# What a RimI-like acetylase asks of a small protein binder

Our target is the ribosomal protein S18 acetylase RimI-like enzyme from Stackebrandtia, possibly a single domain of it.

Target sequence: MTSESPATVTVTVRRATIEDDAGLREIDRTAWTPESGFPSLAARERDRFFFDEAHQPDSFWVAQYADRLVGFAQLVPVTPIAEAAHVLLLQGLAVSPTARGIGVAGRMIDHLLAEVRRRGGRKLMLYVFATNTAAIRLYERCGFVIEARLRDQFRIGDGYVDSITMARHLADD

Starting binder, 66 residues: MELFSVEVQGKKYIITPSELFGRPAARVDDEKGEKLNTFLAKDPKEVNKEEMEDRILYHLASPYLQ

In silico complex, binder last:
Amino acid sequence: MTSESPATVTVTVRRATIEDDAGLREIDRTAWTPESGFPSLAARERDRFFFDEAHQPDSFWVAQYADRLVGFAQLVPVTPIAEAAHVLLLQGLAVSPTARGIGVAGRMIDHLLAEVRRRGGRKLMLYVFATNTAAIRLYERCGFVIEARLRDQFRIGDGYVDSITMARHLADD
Amino acid sequence: MELFSVEVQGKKYIITPSELFGRPAARVDDEKGEKLNTFLAKDPKEVNKEEMEDRILYHLASPYLQ
């Protein structure tokens, strides 16, 4: 009987720190696609910093695999109005192209849902391009449902793209 | 002290030296004095106008990131 296998390297999720700036900038530079990004932001590659006053480390979570940063996501209030304080927005979910297929996005979403519960939140929202069918399927597997479709919300190239609003209602858990 | 101004999508923004997270930064205000954001910078006195235009544009789009 051989000994038990060593512990499997797993995806872990933690709060970001300011020291993650360079690693998150690299993921941001490489993770977006025409189905998920805005062409007018192509100059992002010249941006020397990931964090700023409106995008502070403590609003981000990072995923690690084999001591490498492989993903990030931001959790923010959907709006600053007190009447909406129970609604949080999942913003900027990204996974490194080199770490696709190992469940990074799902692990981050699970972690963020737990954080929303801890804060007493009742609803986690996100926006996604209607053309990003892979992301929509992932979010549906994570219990998100479509709540709205905004027609022709963005002009992308020669055409228009609908924006889909999805949400996970934590009261149903 | 104003370092310079830039125009993004037809609006003028004013750049001044600042600090963020205990690090050098550039503060951005509109012409009415309302703060837009504060961006990290190695040396706010040497902040590139093109870089600031890109950062401001990204900030204006950030509520809509997919």
């Amino acid at each position: 009987m051989t000994s038990e296998s060593p512990a499997t390297v797993t995806v872990t999720v933690r709060r970001a720190t300011i020291e993650d700036d360079a690693g998150l900038r690299e993921i941001d530079r490489t993770a977006w696609t025409p189905e998920s990004g805005f062409p007018s932001l192509a100059a992002r590659e010249r941006d020397r910093f990931f964090f700023d006053e409106a995008h502070q480390p403590d609003s981000f979570w990072v995923a690690q695999y084999a001591d490498r940063l492989v993903g990030f996501a931001q959790l923010v209030p959907v709006t600053p109005i007190a009447e909406a304080a129970h609604v949080l927005l999942l913003q900027g979910l990204a996974v490194s192209p080199t770490a696709r297929g190992i469940g990074v996005a799902g692990r981050m979403i699970d972690h963020l849902l737990a954080e929303v519960r801890r804060r007493g939140g009742r609803k986690l929202m996100l926006y996604v391009f209607a053309t990003n069918t892979a992301a929509i399927r992932l979010y549906e597997r994570c219990g998100f449902v479509i709540e709205a479709r905004l027609r022709d919300q963005f002009r992308i190239g020669d055409g228009y793209v609908d924006s889909i609003t999805m949400a996970r209602h934590l009261a149903d858990d | 002290m104003e370092l310079f101004s830039v125009e993004v999508q037809g609006k003028k923004y004013i750049i001044t030296p600042s600090e963020l997270f205990g690090r050098p930064a550039a503060r951005v205000d509109d012409e009415k004095g309302e703060k837009l954001n504060t961006f990290l910078a190695k040396d706010p006195k040497e902040v590139n106008k093109e870089e600031m235009e890109d950062r401001i544009l990204y900030h204006l789009a950030s509520p809509y990131l997919q």

Every structure and every verdict on binding in this talk comes from computation; nothing here has been measured at the bench.

## Round 1: Y64F

We begin near the end of the binder's helix, with the substitution Y64F. Predicted binding is essentially unchanged, so the running best remains the starting design.

Y64 packs on two aromatic residues of the target, F38 and F154. F64 only grazes them, but there are gains nearby: the backbone of the binder's S62 hydrogen-bonds to the target's Q91, and the binder's Q66 packs on F154 and hydrogen-bonds to S163. These new contacts may offset the looser ring. Phenylalanine differs from tyrosine only by lacking the hydroxyl, so that group seems dispensable here.

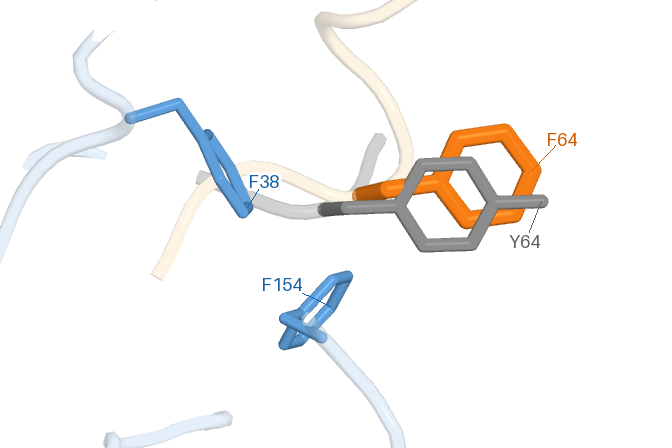
Close-up of Y64F beside the target's F38 and F154, with the old side chain in gray, the new one in orange and the target's residues in blue. Dashes in these pictures mark polar contacts in a single prediction; the text goes by what most predictions agree on, which may be fewer bonds.

## Round 2: E50Y and Y58L

Two helix substitutions come together, E50Y and Y58L. The pair is predicted to bind far worse, and the running best stays as it was.

In the running best, the binder's E50 has no steady contact with the target, while Y58 packs on the target's L41 and R44. With both changes in place, the model no longer settles on a trustworthy arrangement of the two proteins, so there are no new contacts to read. Leucine is smaller than tyrosine and has no ring, which may matter at 58, but E50Y changes at the same time and the blame can't be divided.

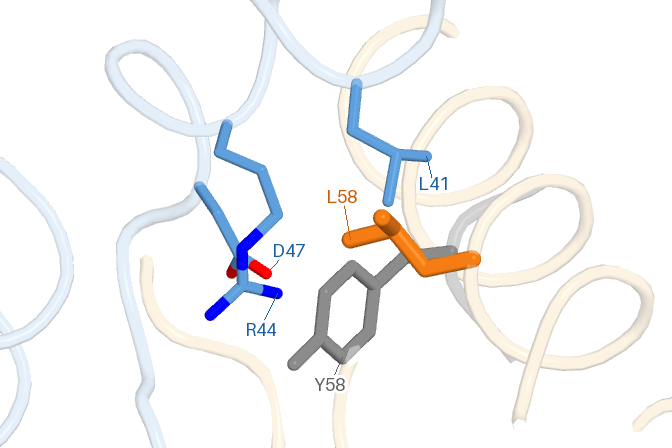
Close-up of Y58L, laid onto the earlier design's pose, with the target's L41, R44 and D47.

## Round 3: A41V and Y58F

This round pairs A41V, in a binder loop, with Y58F, on the helix. Predicted affinity stays about level, and neither substitution is carried forward.

At 41, alanine and valine alike just brush the target's F49. At 58, tyrosine packs on the target's L41 and R44, and phenylalanine keeps only L41. Elsewhere, the backbone of the binder's S62 gains a hydrogen bond to the target's Q91, and the binder's Q66 reaches F154 and S163. The large ring survives in Y58F, which may be why losing the hydroxyl costs so little.

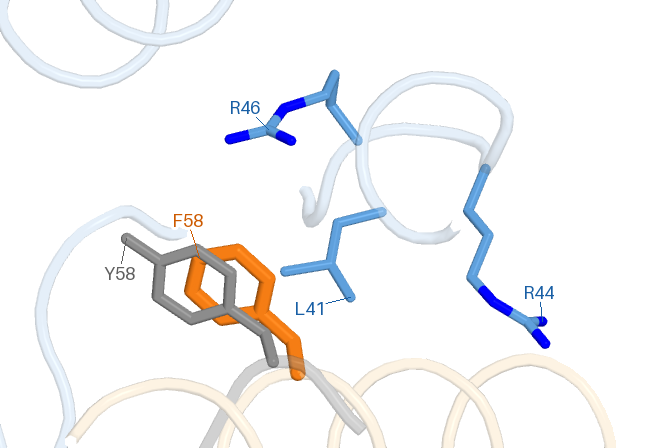
Close-up of Y58F with the target's L41, R44 and R46.

## Round 4: Q66N

Now the binder's last residue, in the loop after the helix: Q66N. This one is predicted to bind better, and N66 enters the running best.

Q66 packs on the target's Y127. The side chain of N66 instead hydrogen-bonds to the target's backbone at L90, G92, L93 and Y127. The neighbors shift too: the binder's Y58 now packs on D28, Y64 on Y127 and L65 on W32, while F21 lets go of D52. A likely reason for the gain is that asparagine's short polar side chain suits a stretch of exposed backbone, where hydrogen bonds are on offer.

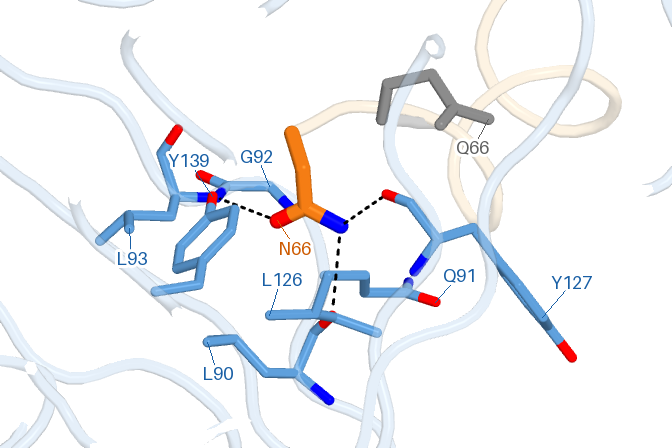
Close-up of Q66N with the target's L90, Q91, G92, L93, L126, Y127 and Y139.

## Round 5: T38V

We move to a binder strand for T38V. The substitution is computed to be unfavorable, and T38 stays in the running best.

T38 lies against the target's E53. Its backbone pairs with the backbone of E53 and also bonds to that residue's side chain, while the threonine side chain adds a hydrogen bond of its own. V38 keeps the backbone pairing and the packing, but the other two bonds go. The binder's F21 and R23 pick up packing on D52 and I18, and Y64 loses Y127. Valine has no polar group to offer the charged E53, which probably accounts for part of the drop.

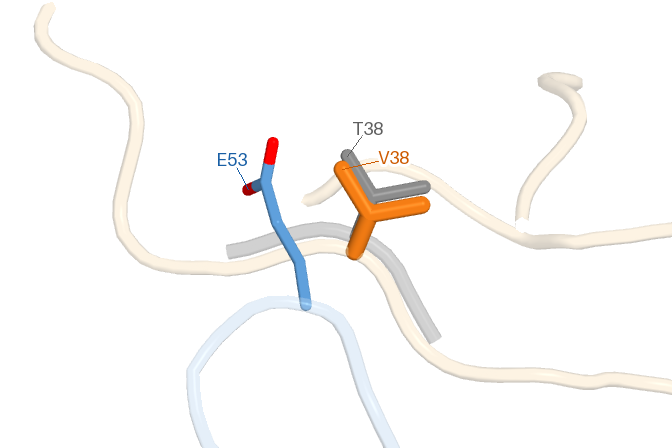
Close-up of T38V facing the target's E53.

## Round 6: Y58S

Back to helix position 58, this time with Y58S alone. Predicted binding is greatly reduced, and the tyrosine stays.

In the running best, Y58 packs on the target's D28, L41 and R44. S58 loses D28 and hardly reaches the other two. The binder's L65 also comes away from L41, and small gains by R23 on I18 and L57 on R44 don't make up for it. The simplest inference is size: serine is too small to cover the surface that tyrosine covers.

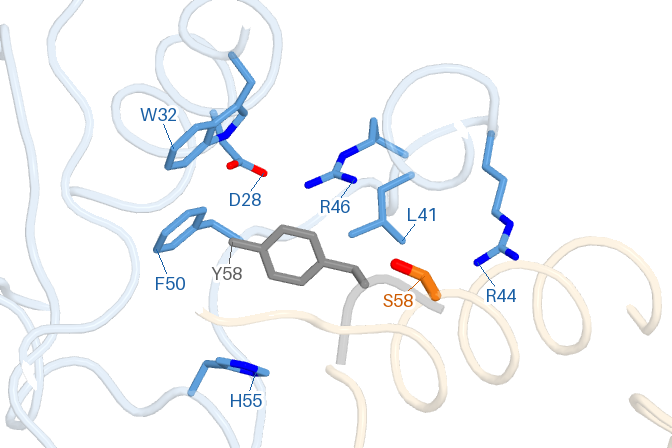
Close-up of Y58S with the target's D28, W32, L41, R44, R46, F50 and H55.

## Round 7: F21W and K42D

Two loop substitutions arrive together, F21W and K42D. The pair is expected to be a stronger binder, and both changes join N66 in the running best.

F21 packs on the target's I18, Q56 and P57; W21 holds all three and adds F51 and D52. At 42, lysine hardly meets the target's F49, whereas D42 packs on F49 and forms a salt bridge with R48. The charge logic is plain, since a lysine near an arginine is repelled and an aspartate is attracted. Still, the two were tried only as a pair, so how much each contributes is unknown.

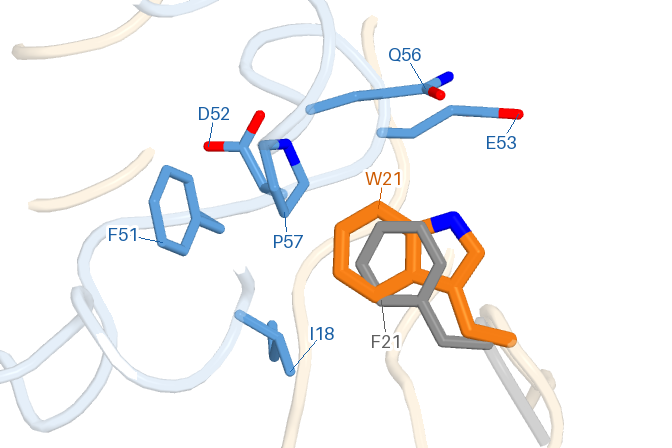
Close-up of F21W with the target's I18, F51, D52, E53, Q56 and P57.

## Round 8: Y58R

Position 58 returns with Y58R. Predicted affinity is about the same, and the running best keeps its tyrosine.

Y58 hydrogen-bonds to the target's D28 and packs on D28, L41 and R44. R58 holds on to D28 and L41, turns the bond to D28 into a salt bridge, and gives up R44. The binder's H59 and S62 also pack on the target's H55. Arginine is long, and its charge is opposite to that of D28, which probably compensates for the missing ring.

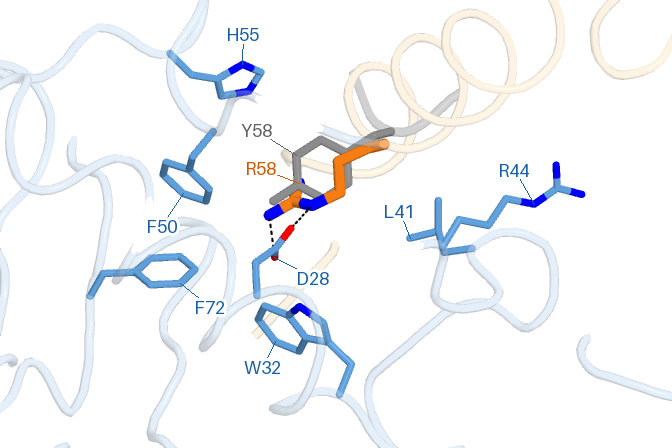
Close-up of Y58R with the target's D28, W32, L41, R44, F50, H55 and F72.

## Round 9: E51D and S62L

Two more helix positions change at once, E51D and S62L. The double substitution is predicted to bind worse, and neither is kept.

E51 forms a salt bridge with the target's R48. D51 carries the same charge on a shorter side chain and only skims R48. S62 hydrogen-bonds to the target's H55; L62 packs on H55 but can't make that bond. The binder's D42 also loses its salt bridge with R48, and the binder's R55 ends up near that same arginine, like charge facing like. The shorter reach of aspartate is a plausible culprit, but S62L could be as well.

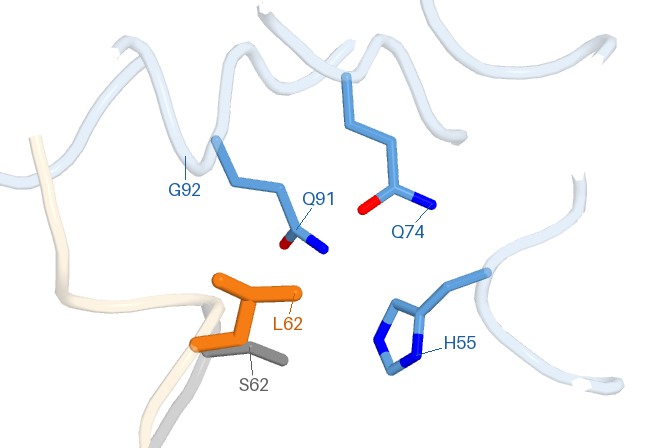
Close-up of S62L with the target's H55, Q74, Q91 and G92.

## Round 10: N37Q and F39Y

On the strand that includes T38, N37Q and F39Y are made together. The pair is predicted to bind far worse, and the running best doesn't move.

N37 hydrogen-bonds to the target's D52 and to the backbone of A54. Q37 keeps both bonds, adds one to the backbone of E53, and packs more widely. Y39 packs on D52 just as F39 does. The one listed loss is N66's bond to the backbone of G92. On paper this interface looks at least as rich, so the contacts don't explain the size of the drop.

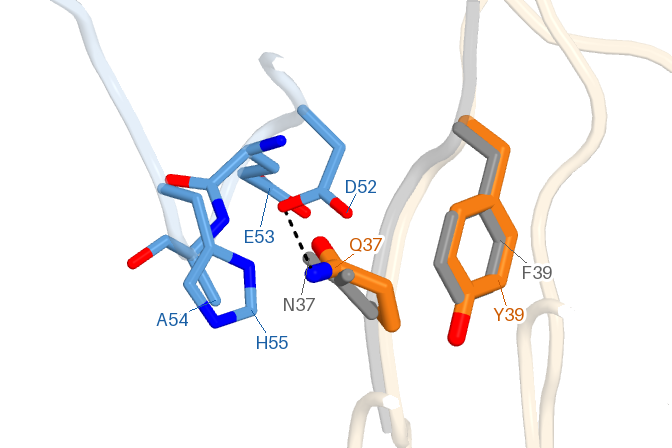
Close-up of N37Q and F39Y with the target's D52, E53, A54 and H55.

## Round 11: L40M and E51R

Next, L40M on the strand is combined with E51R on the helix. Predicted binding is reduced, and both original residues stay.

M40 packs on the target's F49, as L40 does. The clearer change is at 51, where the glutamate's salt bridge with R48 gives way to an arginine that hardly touches D47 or R48. The binder's D42 loses its own salt bridge with R48 as well. R51 puts positive charge beside a positive residue, which likely hurts, though L40M hasn't been tested on its own.

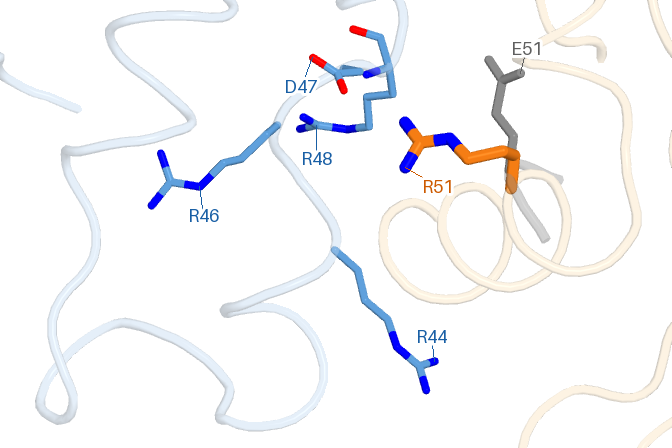
Close-up of E51R with the target's R44, R46, D47 and R48.

## Round 12: L20G and R55I

This round joins L20G, on a strand, with R55I, on the helix. The pair is computed to be strongly unfavorable, and the running best is unchanged.

L20 packs on the target's D52 and E53; G20 has no steady contact at all. R55 packs on F49, while I55 packs on R48 instead. Further losses follow: W21 leaves I18, and D42 drops its salt bridge with R48. Glycine has no side chain to cover D52 and E53, a likely part of the trouble, but the share due to R55I stays open.

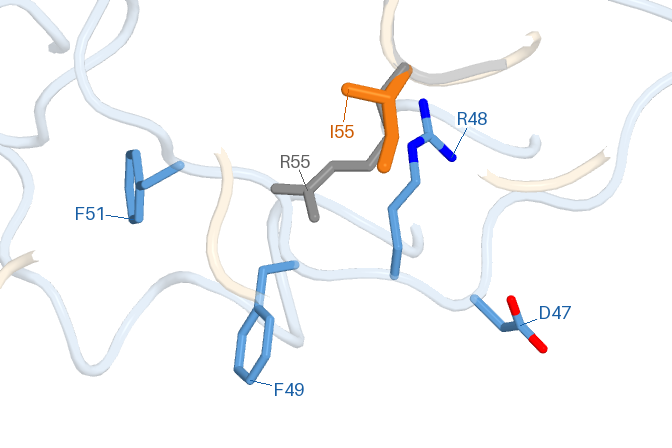
Close-up of R55I with the target's D47, R48, F49 and F51.

## Round 13: Y64I

Position 64 comes up again, with Y64I as a single substitution. It is expected to be a much weaker binder, so Y64 remains.

Y64 packs on the target's F38, Y127 and F154. I64 keeps Y127 and finds L89 and Q91, but abandons F38 and F154. The binder's R55 gains a salt bridge with D47, while L57 loses S40 and Y58 loses its hydrogen bond to D28. Isoleucine is greasy enough, but it has no ring, and an aromatic side chain probably suits this aromatic patch better.

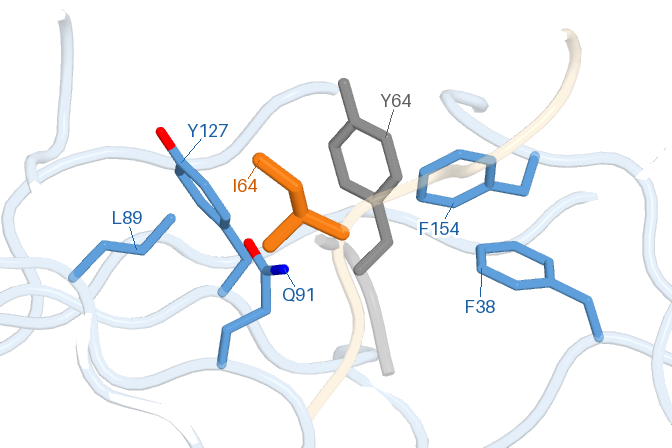
Close-up of Y64I with the target's F38, L89, Q91, Y127 and F154.

## Round 14: N37S and L57A

Here N37S, on the strand, meets L57A, on the helix. Together they are predicted to bind far worse, and neither goes forward.

N37 bonds to the target's D52 and to the backbone of A54; S37 keeps only the A54 bond. L57 packs on the target's S40 and L41, and A57 barely reaches L41. The binder's S62 gains packing on H55. Both new side chains are smaller than the old ones, which fits the lost contacts, but the round can't say which loss weighs more.

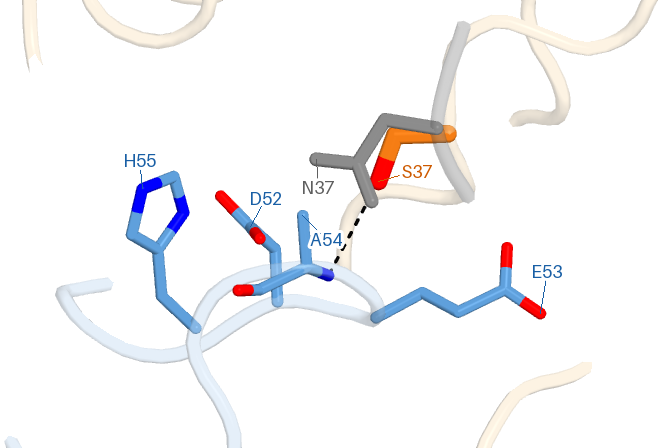
Close-up of N37S with the target's D52, E53, A54 and H55.

## Round 15: N37I and P63V

N37 changes once more, as N37I, alongside P63V near the helix's end. Predicted affinity decreases sharply, and the running best stands.

I37 packs on the target's D52 and A54 but makes neither of asparagine's hydrogen bonds. V63 packs on Y127, which P63 only grazes. Meanwhile Y58 loses its bond to D28, and Y64 loses Y127. An isoleucine can't replace polar bonds with its side chain, a probable cost at 37, though P63V may contribute too.

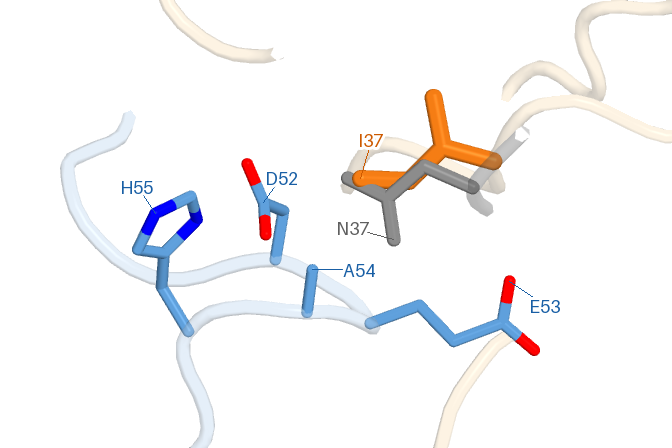
Close-up of N37I with the target's D52, E53, A54 and H55.

## Round 16: T38V and D54S

T38V returns, now in company with D54S on the helix. This pair is predicted to bind better, and V38 and S54 enter the running best alongside W21, D42 and N66.

V38 again keeps its backbone pairing with the target's E53 and loses the other two bonds. D54 has a salt bridge with the target's R46 but sits close to D47, another negative charge; S54 hydrogen-bonds to D47 instead. The binder's N37 adds packing on D52 and a bond to the backbone of E53, while Y58 gives up D28. Relief of the repulsion at D47 may help. D54S wasn't tried alone, and T38V was earlier unfavorable in a different background, so the credit can't be assigned.

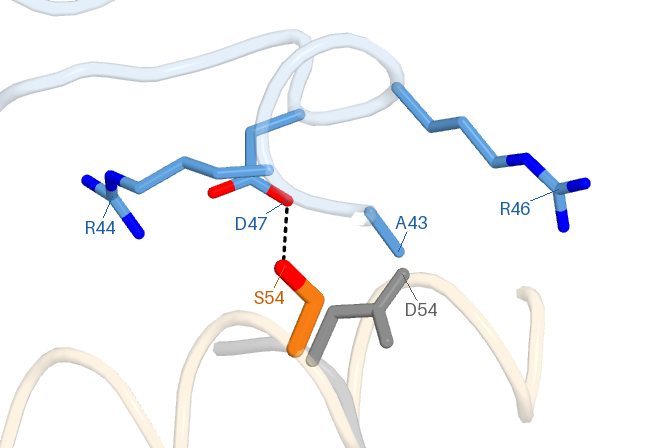
Close-up of D54S with the target's A43, R44, R46 and D47.

## Round 17: S18D and A41V

Two substitutions at the edge of the interface, S18D and A41V, are made together. Predicted binding is unchanged, and neither is adopted.

Position 18 has no steady contact with the target, before or after. A41 and V41 both just brush F49. The binder's E51 loses its salt bridge with R48 and Y58 loses L41, yet the prediction hardly stirs. Positions that touch so little probably have little to say.

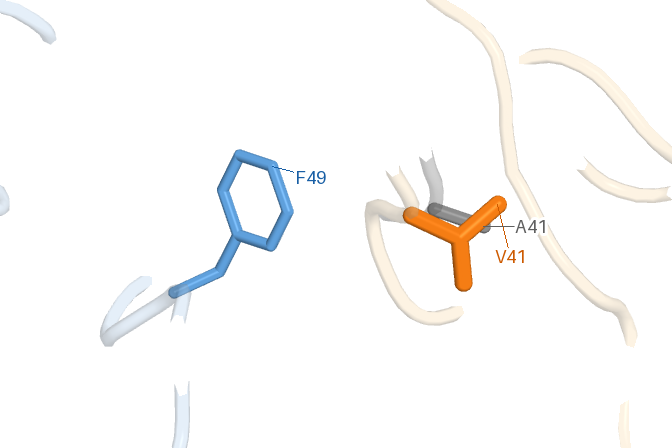
Close-up of A41V with the target's F49.

## Round 18: Y64K and N66M

At the helix end and the loop beyond it, Y64K and N66M are combined. The result is predicted to bind far worse, and both residues stay as they were.

Y64 packs on the target's F38, Y127 and F154; K64 has no steady contact. N66 loses its whole set of hydrogen bonds, those from its side chain to the backbone of L90, G92, L93 and Y127, and the one from its own backbone to N132. M66 merely skims Y127. A charged lysine is a poor match for an aromatic patch, and methionine is a weak hydrogen bonder, so either change could plausibly do harm.

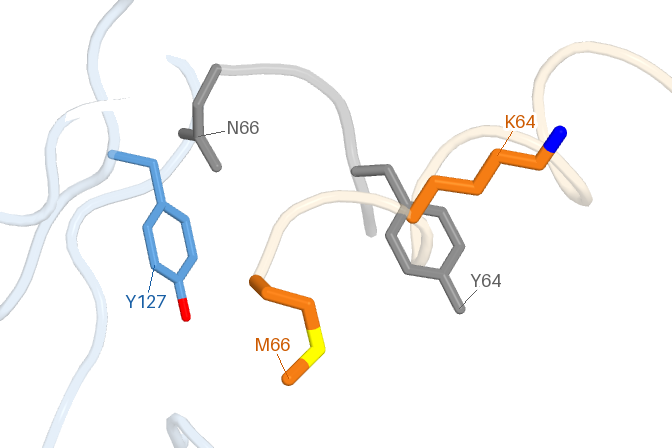
Close-up of Y64K and N66M with the target's Y127, the old binder laid onto the new pose.

## Round 19: L20K and Y64H

L20K, on the strand, is paired with Y64H, on the helix. Predicted binding is much reduced, and the running best holds.

K20 keeps its packing on the target's E53 and adds a salt bridge to it, but loses D52. H64 bonds to and packs on Q91, and leaves F38, Y127 and F154 behind. Histidine's ring is smaller and more polar than tyrosine's, which probably makes it a poorer partner for those aromatics. With L20K present too, that remains an inference.

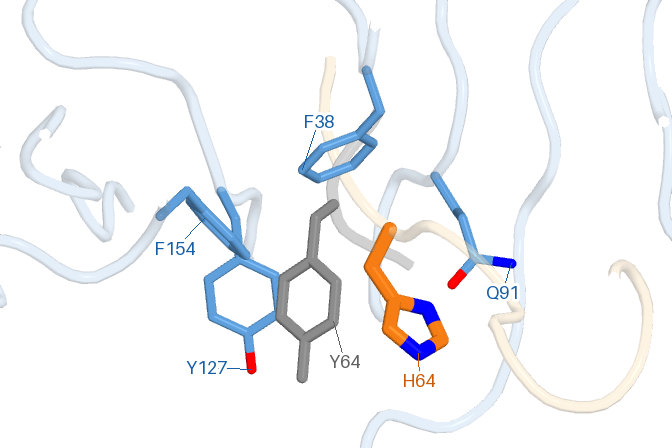
Close-up of Y64H with the target's F38, Q91, Y127 and F154.

## The best design

The overall best is the design from round 16, which carries F21W, T38V, K42D, D54S and Q66N. It is predicted to bind far better than the starting design.

Final binder: MELFSVEVQGKKYIITPSELWGRPAARVDDEKGEKLNVFLADDPKEVNKEEMESRILYHLASPYLN

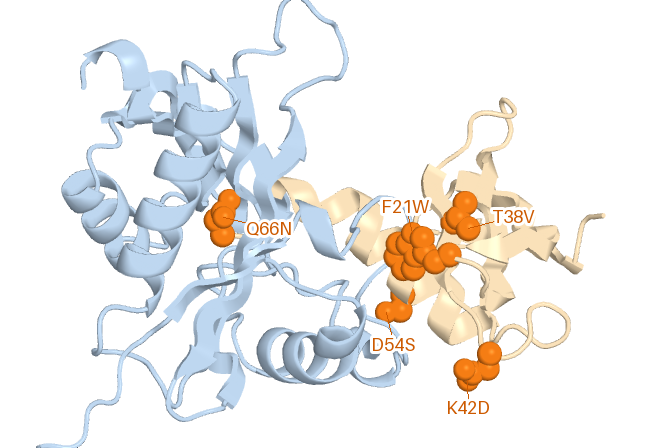
The whole final complex, with the target in pale blue, the binder in pale orange and the side chains that differ from the start as orange spheres.

## What this target wants from a binder

The predictions favor a large aromatic side chain at 64, against the target's F38, Y127 and F154. Phenylalanine did as well as tyrosine in the starting background; isoleucine alone fell far behind, as did lysine and histidine in pairs.

Position 58 wants size. Tyrosine, phenylalanine and arginine come out level, although phenylalanine was tested with A41V, while serine is far worse. Leucine failed too, but only beside E50Y.

At 66, the predictions favor asparagine, bonding to the target's exposed backbone. At 37, asparagine is also the safest choice: glutamine, serine and isoleucine all fell far behind, each with a partner change, and glutamine did so despite keeping its bonds.

Around the target's R48, negative charge looks right. D42 arrived in a favorable pair, and replacing E51 with aspartate or arginine was unfavorable, again in pairs. Near D47, it seems wise to avoid another negative charge, though S54 was tested only with V38. Valine at 38 is itself unsettled, worse alone and better in that pair.

Tryptophan at 21 offers broad packing on the target's I18, F51, D52, Q56 and P57, and leucine at 20 covers D52 and E53. Both rest on paired evidence. Changes at 18 and 41 appear to matter little.

What to avoid, then, is shrinking the side chains that cover the surface, putting charge against the aromatic patch, and giving up polar bonds for grease.